Side-chain replacements in a minibinder against a HicA family toxin

The target was a type II toxin-antitoxin system HicA family toxin from Candidatus Daviesbacteria.

Target sequence: MPKIYTPKQVLSKFKKLGFVEDRQSGSHKILFHPQTQARAVIPVHIKELPKGTFAAILRESKITKKEFERV

Starting binder sequence: MQEEEEERVARRIARRVLRRRGMHEMPREQQNVFISLFVSMARNGIRSFEDFSRRYRRRFPNALDNIIRYFFRVYREFLRDLRRYRRRRRRRQ

The predicted pose of the binder on its target:
């Protein structure tokens, strides 16, 4: 199972987890979850998310890696 | 009977508005919450942000203002489309 994700993959999984795309701010898309109110800020002008960046996205969004991989 | 048809149309309009915002990818149960909320609010004549916020917070008690504002904009799109449908229906009668 690949441990490196693209922005497109992360966006798709976050929408399935109930996140709504609010807007794009420069090179980042801003998402929020209506129920938990968590934010996800996802860079979209890179080919692959560095592991540290991906980890920070999960932490800010309050999504565990297990939850992310399940969708 | 006529009210059942009106509700079905209102729900279809609400779903289309959510689809325009990319919300069709979220779980169906979550989509249905917003659809039902919008249809109920429209039936009860909710128009102002203050009334929308009060009703939204009954379902989502700790909702942040920016989230309520986002969905208020979506709700206004729904109301606009619903009014357009009702105008066209009157012309055909």
């Amino acid at each position: 199972m690949p441990k490196i994700y693209t922005p497109k993959q992360v966006l798709s999984k976050f929408k399935k987890l109930g996140f709504v795309e609010d807007r794009q701010s420069g090179s980042h898309k801003i998402l929020f979850h209506p129920q938990t109110q968590a934010r996800a800020v996802i860079p979209v002008h890179i080919k692959e998310l560095p592991k540290g960046t991906f980890a920070a996205i999960l932490r800010e969004s309050k999504i565990t890696k297990k939850e992310f991989e399940r969708v | 009977m006529q009210e059942e048809e009106e509700e079905r149309v209102a729900r279809r309009i609400a779903r289309r508005v959510l689809r325009r915002r990319g919300m069709h990818e979220m779980p169906r149960e979550q989509q249905n919450v917003f659809i039902s909320l919008f249809v109920s609010m429209a039936r009860n004549g909710i128009r102002s942000f203050e009334d929308f916020s009060r009703r939204y917070r009954r379902r989502f008690p700790n909702a942040l203002d920016n989230i309520i504002r986002y969905f208020f904009r979506v709700y206004r799109e729904f109301l606009r489309d619903l009014r357009r449908y009702r105008r066209r229906r009157r012309r055909r009668q």

All structures and binding outcomes described here were predicted by computation, and none was measured.

The first candidate made the replacement P27→Y in a binder loop, where the proline had only grazed target K16 and G18. Recognition of the target was predicted to deteriorate sharply, and the starting design remained the running best. No reliable bound arrangement emerged. Because proline restricts the backbone, its value may have lain in shaping the loop more than in touching the target.

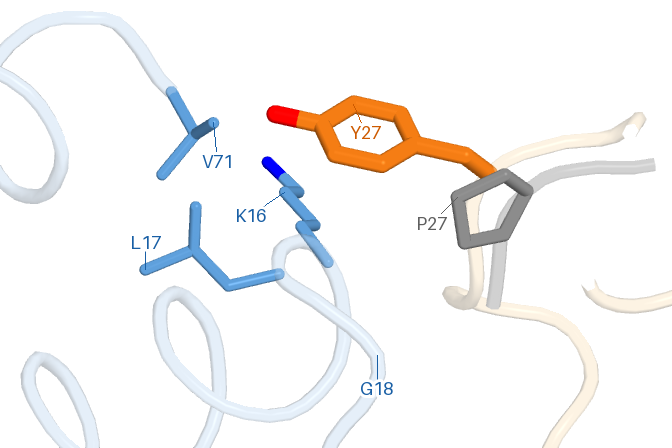
P27→Y near target K16, L17 and G18, with the old side chain in gray, the new one in orange and target residues in blue. Here and below, any dashes link polar atoms that lie close in one sampled model; the text counts only contacts that most of the models share.

Candidate 2 combined E25→G/Y70→R. Binder loop residue E25 had rested against target K15, and Y70, in the fourth helix, against target V20 and F32. The variant's predicted affinity decreased greatly, and it was set aside. Its position on the target was uncertain. Glycine could have loosened the loop, and arginine put a charge against a nonpolar patch, but the two effects could not be separated.

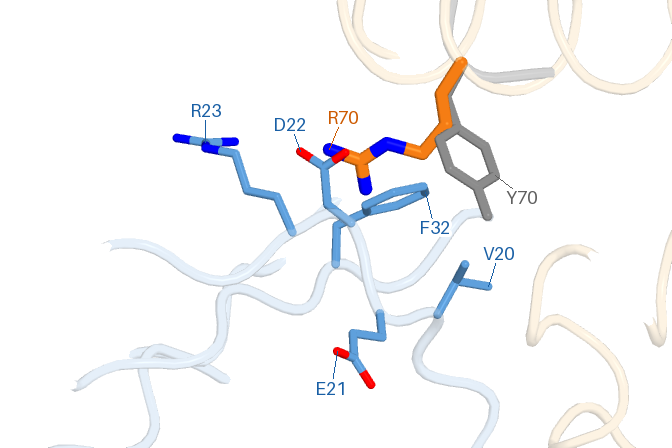
Y70→R near target V20, E21, D22 and F32, with the variant superimposed on the earlier pose.

Candidate 3 paired P27→A/Y70→I, replacing the proline beside target K16 and G18 and the tyrosine that covered target V20 and F32. In the prediction, the change seemed to hurt badly, and it was not kept. The binder had no well-defined placement. A more flexible loop, the loss of a broad aromatic ring, or both could have been responsible.

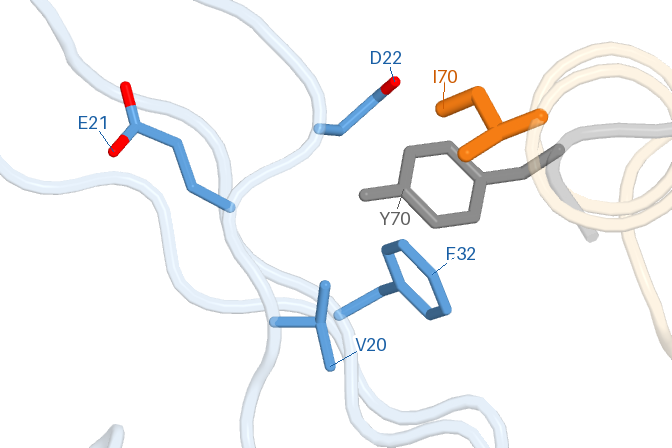
Y70→I near target V20, E21, D22 and F32.

Candidate 4 introduced N66→W in the binder's fourth helix, where the asparagine had made no consistent contact with the target. The computation suggested better binding, and this became the running best. W66 lay against target F32, which binder I67, Y70 and F71 already touched. The large indole ring probably extended this hydrophobic cluster and shielded more of F32 from water.

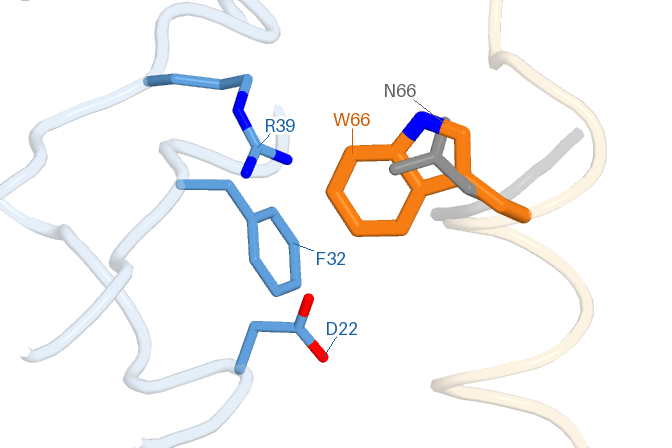
N66→W near target D22, F32 and R39.

Candidate 5, built on the W66 design, carried E25→M/N62→Y. E25 had contacted target K15, while binder loop residue N62 had hydrogen-bonded through its backbone to target Q37. Following these replacements, the modelled complex was much less stable, and both were dropped. No dependable pose was obtained. Methionine removed a negative charge near the lysine, and tyrosine may have disturbed the loop geometry behind the hydrogen bond, although neither was tested alone.

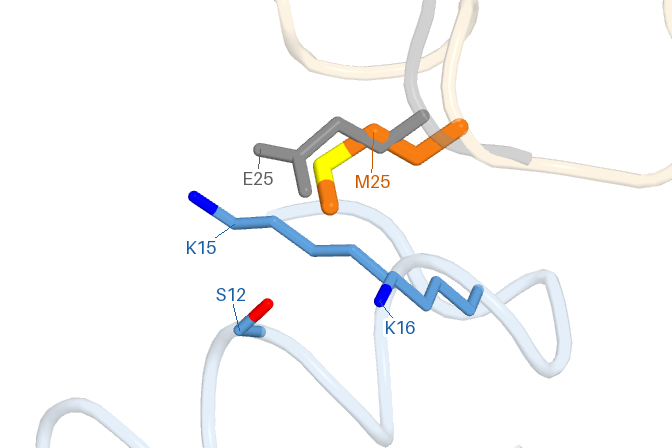
E25→M near target S12, K15 and K16.

Candidate 6 made the single replacement I67→A in the fourth helix, where the isoleucine had packed against target F32 and Q37. The predicted association was far weaker than in the running best, so I67 stayed. The variant could not be placed with confidence. Alanine suits a helix well, so the likelier cause was a gap left in the hydrophobic cluster by its much smaller side chain.

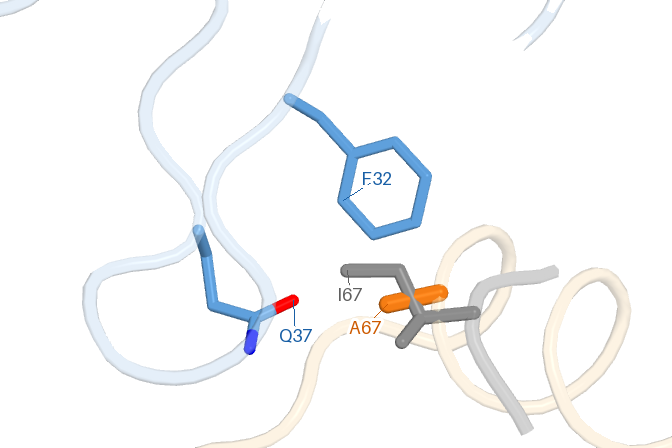
I67→A near target F32 and Q37.

Candidate 7 altered adjacent binder loop positions with M26→L/P27→I. The methionine had lain on target G18, and the proline had brushed K16 and G18. With both replaced, recognition was expected to deteriorate severely, and the running best was unchanged. The binding geometry was unresolved. Both new residues were nonpolar, which suggested that hydrophobicity alone did not satisfy this loop.

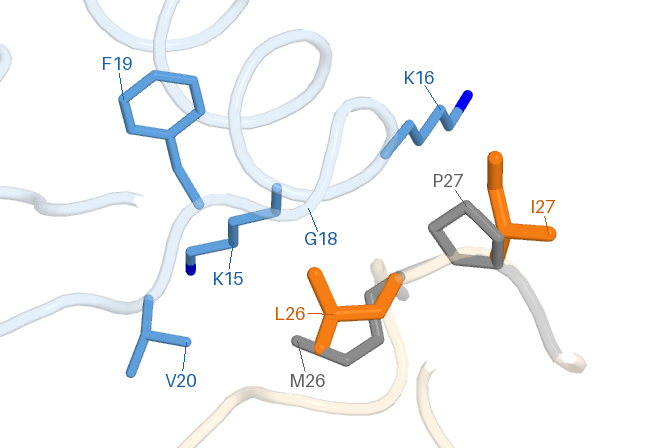
M26→L/P27→I near target K15, K16, G18 and V20, with the variant superimposed on the earlier pose.

Candidate 8 tested Y70→I alone. In the running best, the tyrosine packed on target V20 and F32 and hydrogen-bonded to the backbone of target E21. Computed affinity decreased, and the tyrosine was retained. Of those partners, I70 kept only F32, and the binder shifted. Binder R21 gained a salt bridge to target D22 and a backbone hydrogen bond to target R23, and binder M23 reached F32. However, binder M26 lost its packing on target G18, and binder F34 and F71 lost theirs on target P34. Tyrosine's reach and hydrogen bonding apparently helped hold the original alignment.

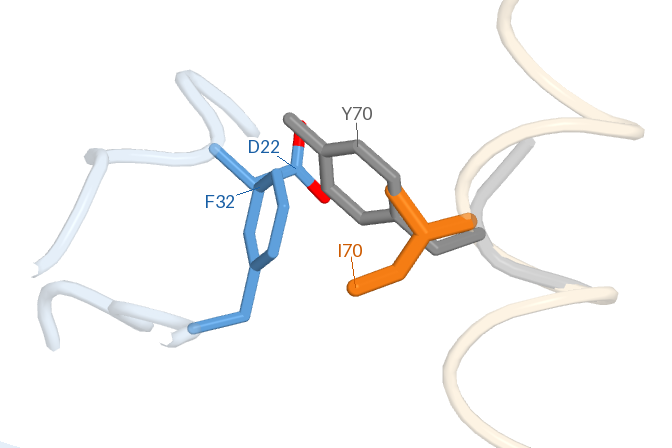
Y70→I near target D22 and F32, with the earlier binder superimposed on the new pose.

Candidate 9 combined M26→E/Q30→V. M26 had packed on target G18. Q30, in the binder's second helix, had hydrogen-bonded to target Q35 and the G18 backbone in the starting design, but in the running best it only skimmed G18, H33 and P34. The change seemed to hurt predicted binding considerably and was discarded. No convincing complex was modelled. Glutamate may have been costly to bury against G18, and valine is poorly suited to helices, so either could have contributed.

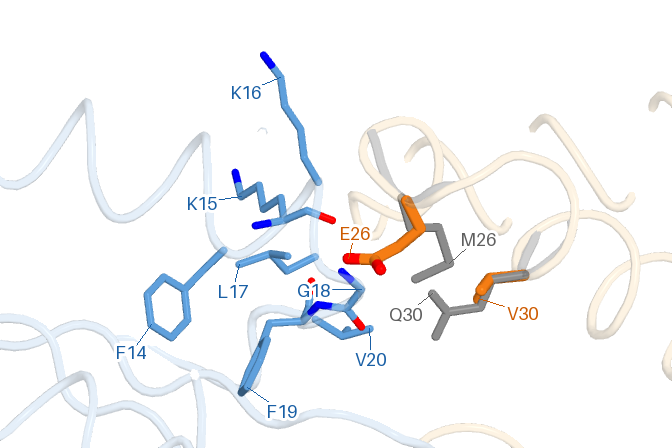
M26→E/Q30→V near target K15, L17, G18 and V20, with the variant superimposed on the earlier pose.

Candidate 10 carried E25→N/Q30→M, replacing the glutamate against target K15 and the glutamine loosely touching target G18, H33 and P34. The calculation pointed to much poorer binding, and neither replacement was adopted. The binder's placement was again unreliable. Loss of the charge at position 25 was a plausible cause, but the pairing left the effect of methionine unknown.

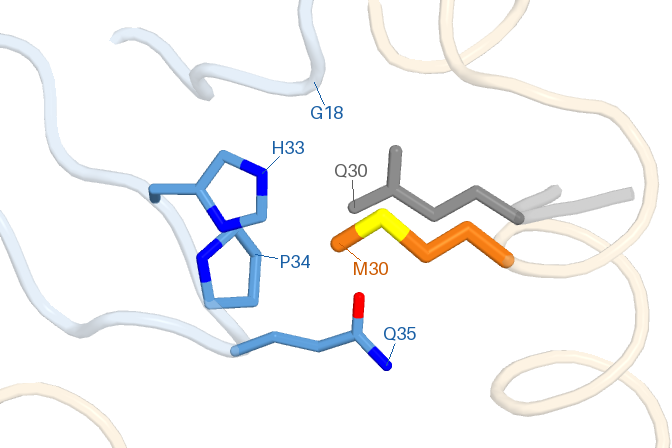
Q30→M near target G18, H33, P34 and Q35.

Candidate 11 made Q30→L alone, at the same site of light contact with target G18, H33 and P34. The complex was predicted to be more stable, and the design with L30 and W66 became the running best. Leucine touched those residues and Q35, all lightly, so the contacts did not clearly explain the gain. It may have stabilized the helix, or suited a partly covered site better than an amide that had lost its hydrogen bonds.

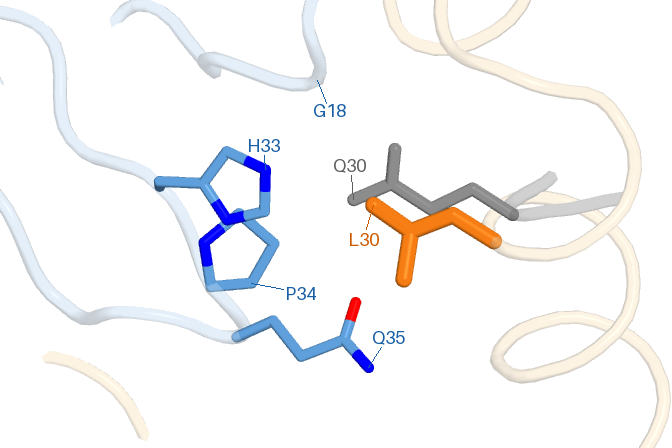
Q30→L near target G18, H33, P34 and Q35.

Candidate 12 paired P27→L/Y56→I. P27 had sat at the edge of target K16, L17 and G18, and Y56, in the binder's third helix, had grazed target P34. Modelled binding was far weaker than in the running best, which was kept. No trustworthy pose was found. The result agreed with the earlier proline replacements, although losing Y56 could also have mattered.

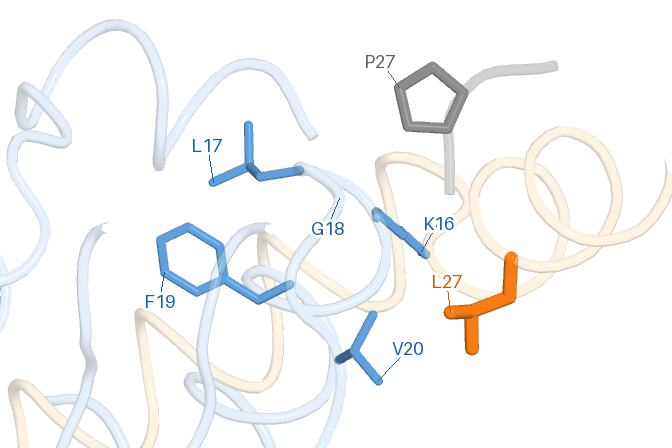
P27→L near target K16, L17, G18 and V20, with the variant superimposed on the earlier pose.

Candidate 13 introduced L30→F, where the binder's leucine had lightly touched target G18, H33, P34 and Q35. Recognition was predicted to deteriorate markedly, and leucine was retained. F30 packed more firmly on G18 and Q35, and binder M26 gained contact with target V20. These added contacts did not account for the loss, but the rigid ring may have been too bulky for the site.

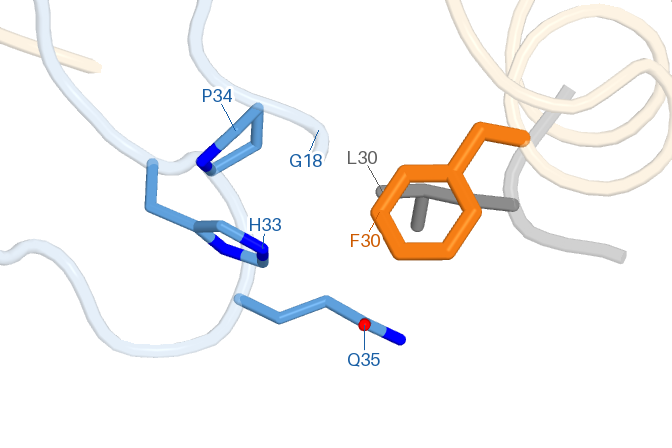
L30→F near target G18, H33, P34 and Q35.

Candidate 14 combined E3→N/R43→L in the binder's first and second helices, where neither residue had a persistent contact with the target. Predicted affinity increased, and both replacements joined L30 and W66 in the running best. Neither new residue made a lasting contact, leaving the gain unexplained by the interface. An effect on the binder's own fold was possible, but could not be assigned to either replacement.

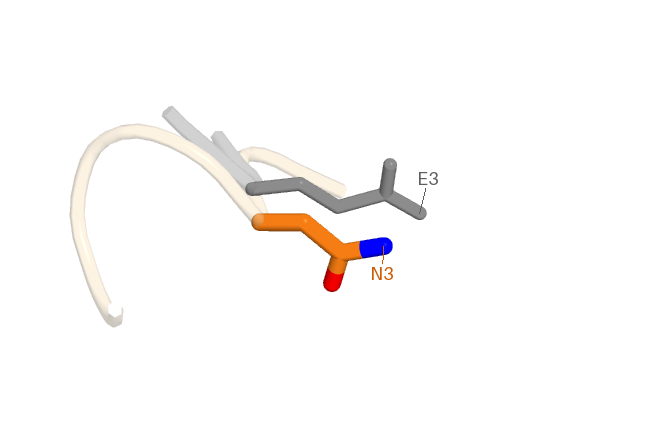
E3→N, with no target residue near enough to be drawn.

Candidate 15 tested E25→V alone, replacing the loop glutamate that packed on target K15. The change seemed to hurt greatly in the prediction and was not carried forward. Valine only brushed K15 and G18, although binder L30 now packed on target Q35 and binder W66 on target R39. Glutamate probably offered both reach and a charge complementary to the lysine, a combination that glycine, methionine, asparagine and valine all lacked.

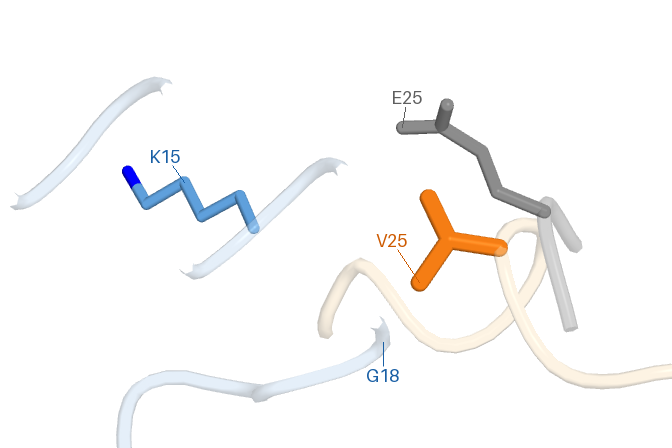
E25→V near target K15 and G18, with the earlier binder superimposed on the new pose.

Candidate 16 made P27→I alone, where the proline had been in light contact with target K16, L17 and G18. The computation suggested much poorer binding, and the proline stayed. The model settled on no credible bound position. Isoleucine was thus damaging even without the accompanying replacement at position 26, which supported a role for proline in fixing the loop's shape.

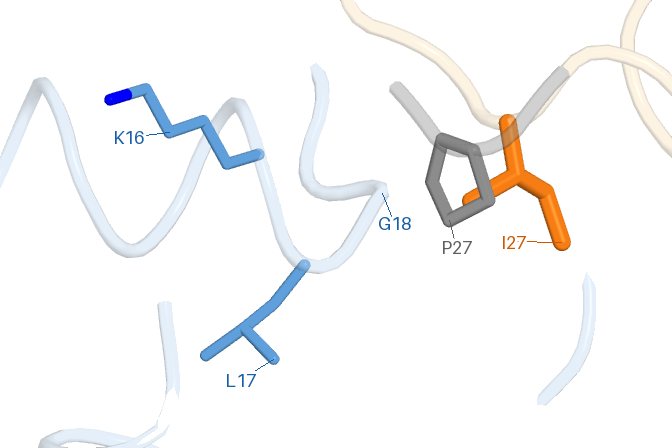
P27→I near target K16, L17 and G18.

Candidate 17 carried R59→D/F71→L. R59, in the binder's third helix, had grazed target Q35, while F71, in the fourth, had packed against target F32 and P34. Following these replacements, the predicted complex was far less stable, and the pair was rejected. Neither new residue kept a steady contact, although binder L30 packed on Q35. The smaller leucine probably failed to span F32 and P34, but the charge reversal at position 59 may also have contributed.

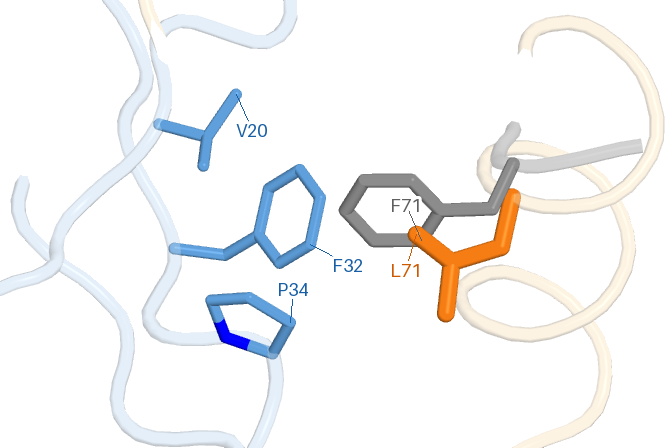
F71→L near target V20, F32 and P34.

Candidate 18 made R59→H, replacing the arginine that lightly touched target Q35. Predicted binding was about as strong as in the running best, which remained in place. H59 had no consistent target contact, and binder F60 gained packing on target P34. The arginine's contact therefore appeared dispensable. This pointed toward F71→L as the main cause of the preceding loss, without showing that aspartate was harmless.

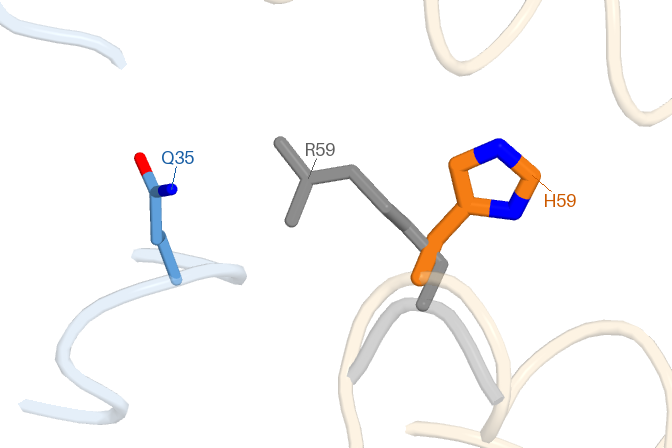
R59→H near target Q35.

The best design overall was candidate 14, carrying E3→N/Q30→L/R43→L/N66→W. It had a confidently modelled interface and was predicted to bind far better than the starting design.

Final binder sequence: MQNEEEERVARRIARRVLRRRGMHEMPRELQNVFISLFVSMALNGIRSFEDFSRRYRRRFPNALDWIIRYFFRVYREFLRDLRRYRRRRRRRQ

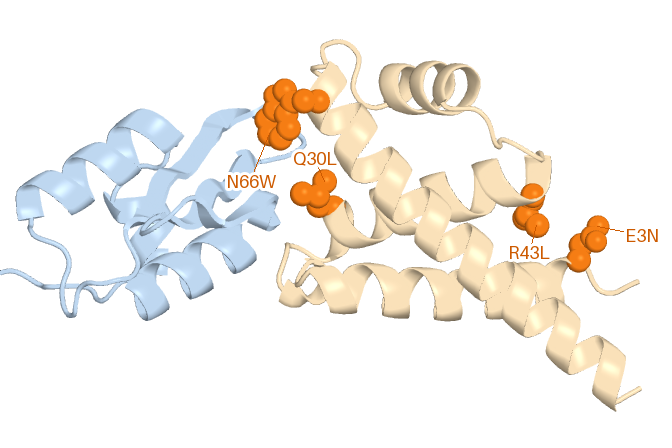
The final complex, with the target in pale blue, the binder in pale orange and the side chains that differ from the start as orange spheres.

Overall, the predictions favored large hydrophobic side chains on the binder's fourth helix, covering target V20, F32 and P34. W66, I67, Y70 and F71 surrounded F32, and Y70 also hydrogen-bonded to the target E21 backbone. Smaller residues were disfavored at positions 67 and 70, and probably at 71. Around this cluster, binder M23 met target V20, M26 met G18, F34 met P34 and F60 met Q35, while the backbones of binder N62 and L64 hydrogen-bonded to target Q37. None of these surrounding positions was varied alone.

Elsewhere on the binder, the predictions favored glutamate at position 25 beside target K15, proline at 27, and the medium-sized, nonpolar leucine at 30. N3 and L43 were favored as a pair, and position 59 tolerated histidine. The changes to avoid, on this computed evidence, were trimming the hydrophobic cluster, replacing E25 or P27, and enlarging position 30 to phenylalanine.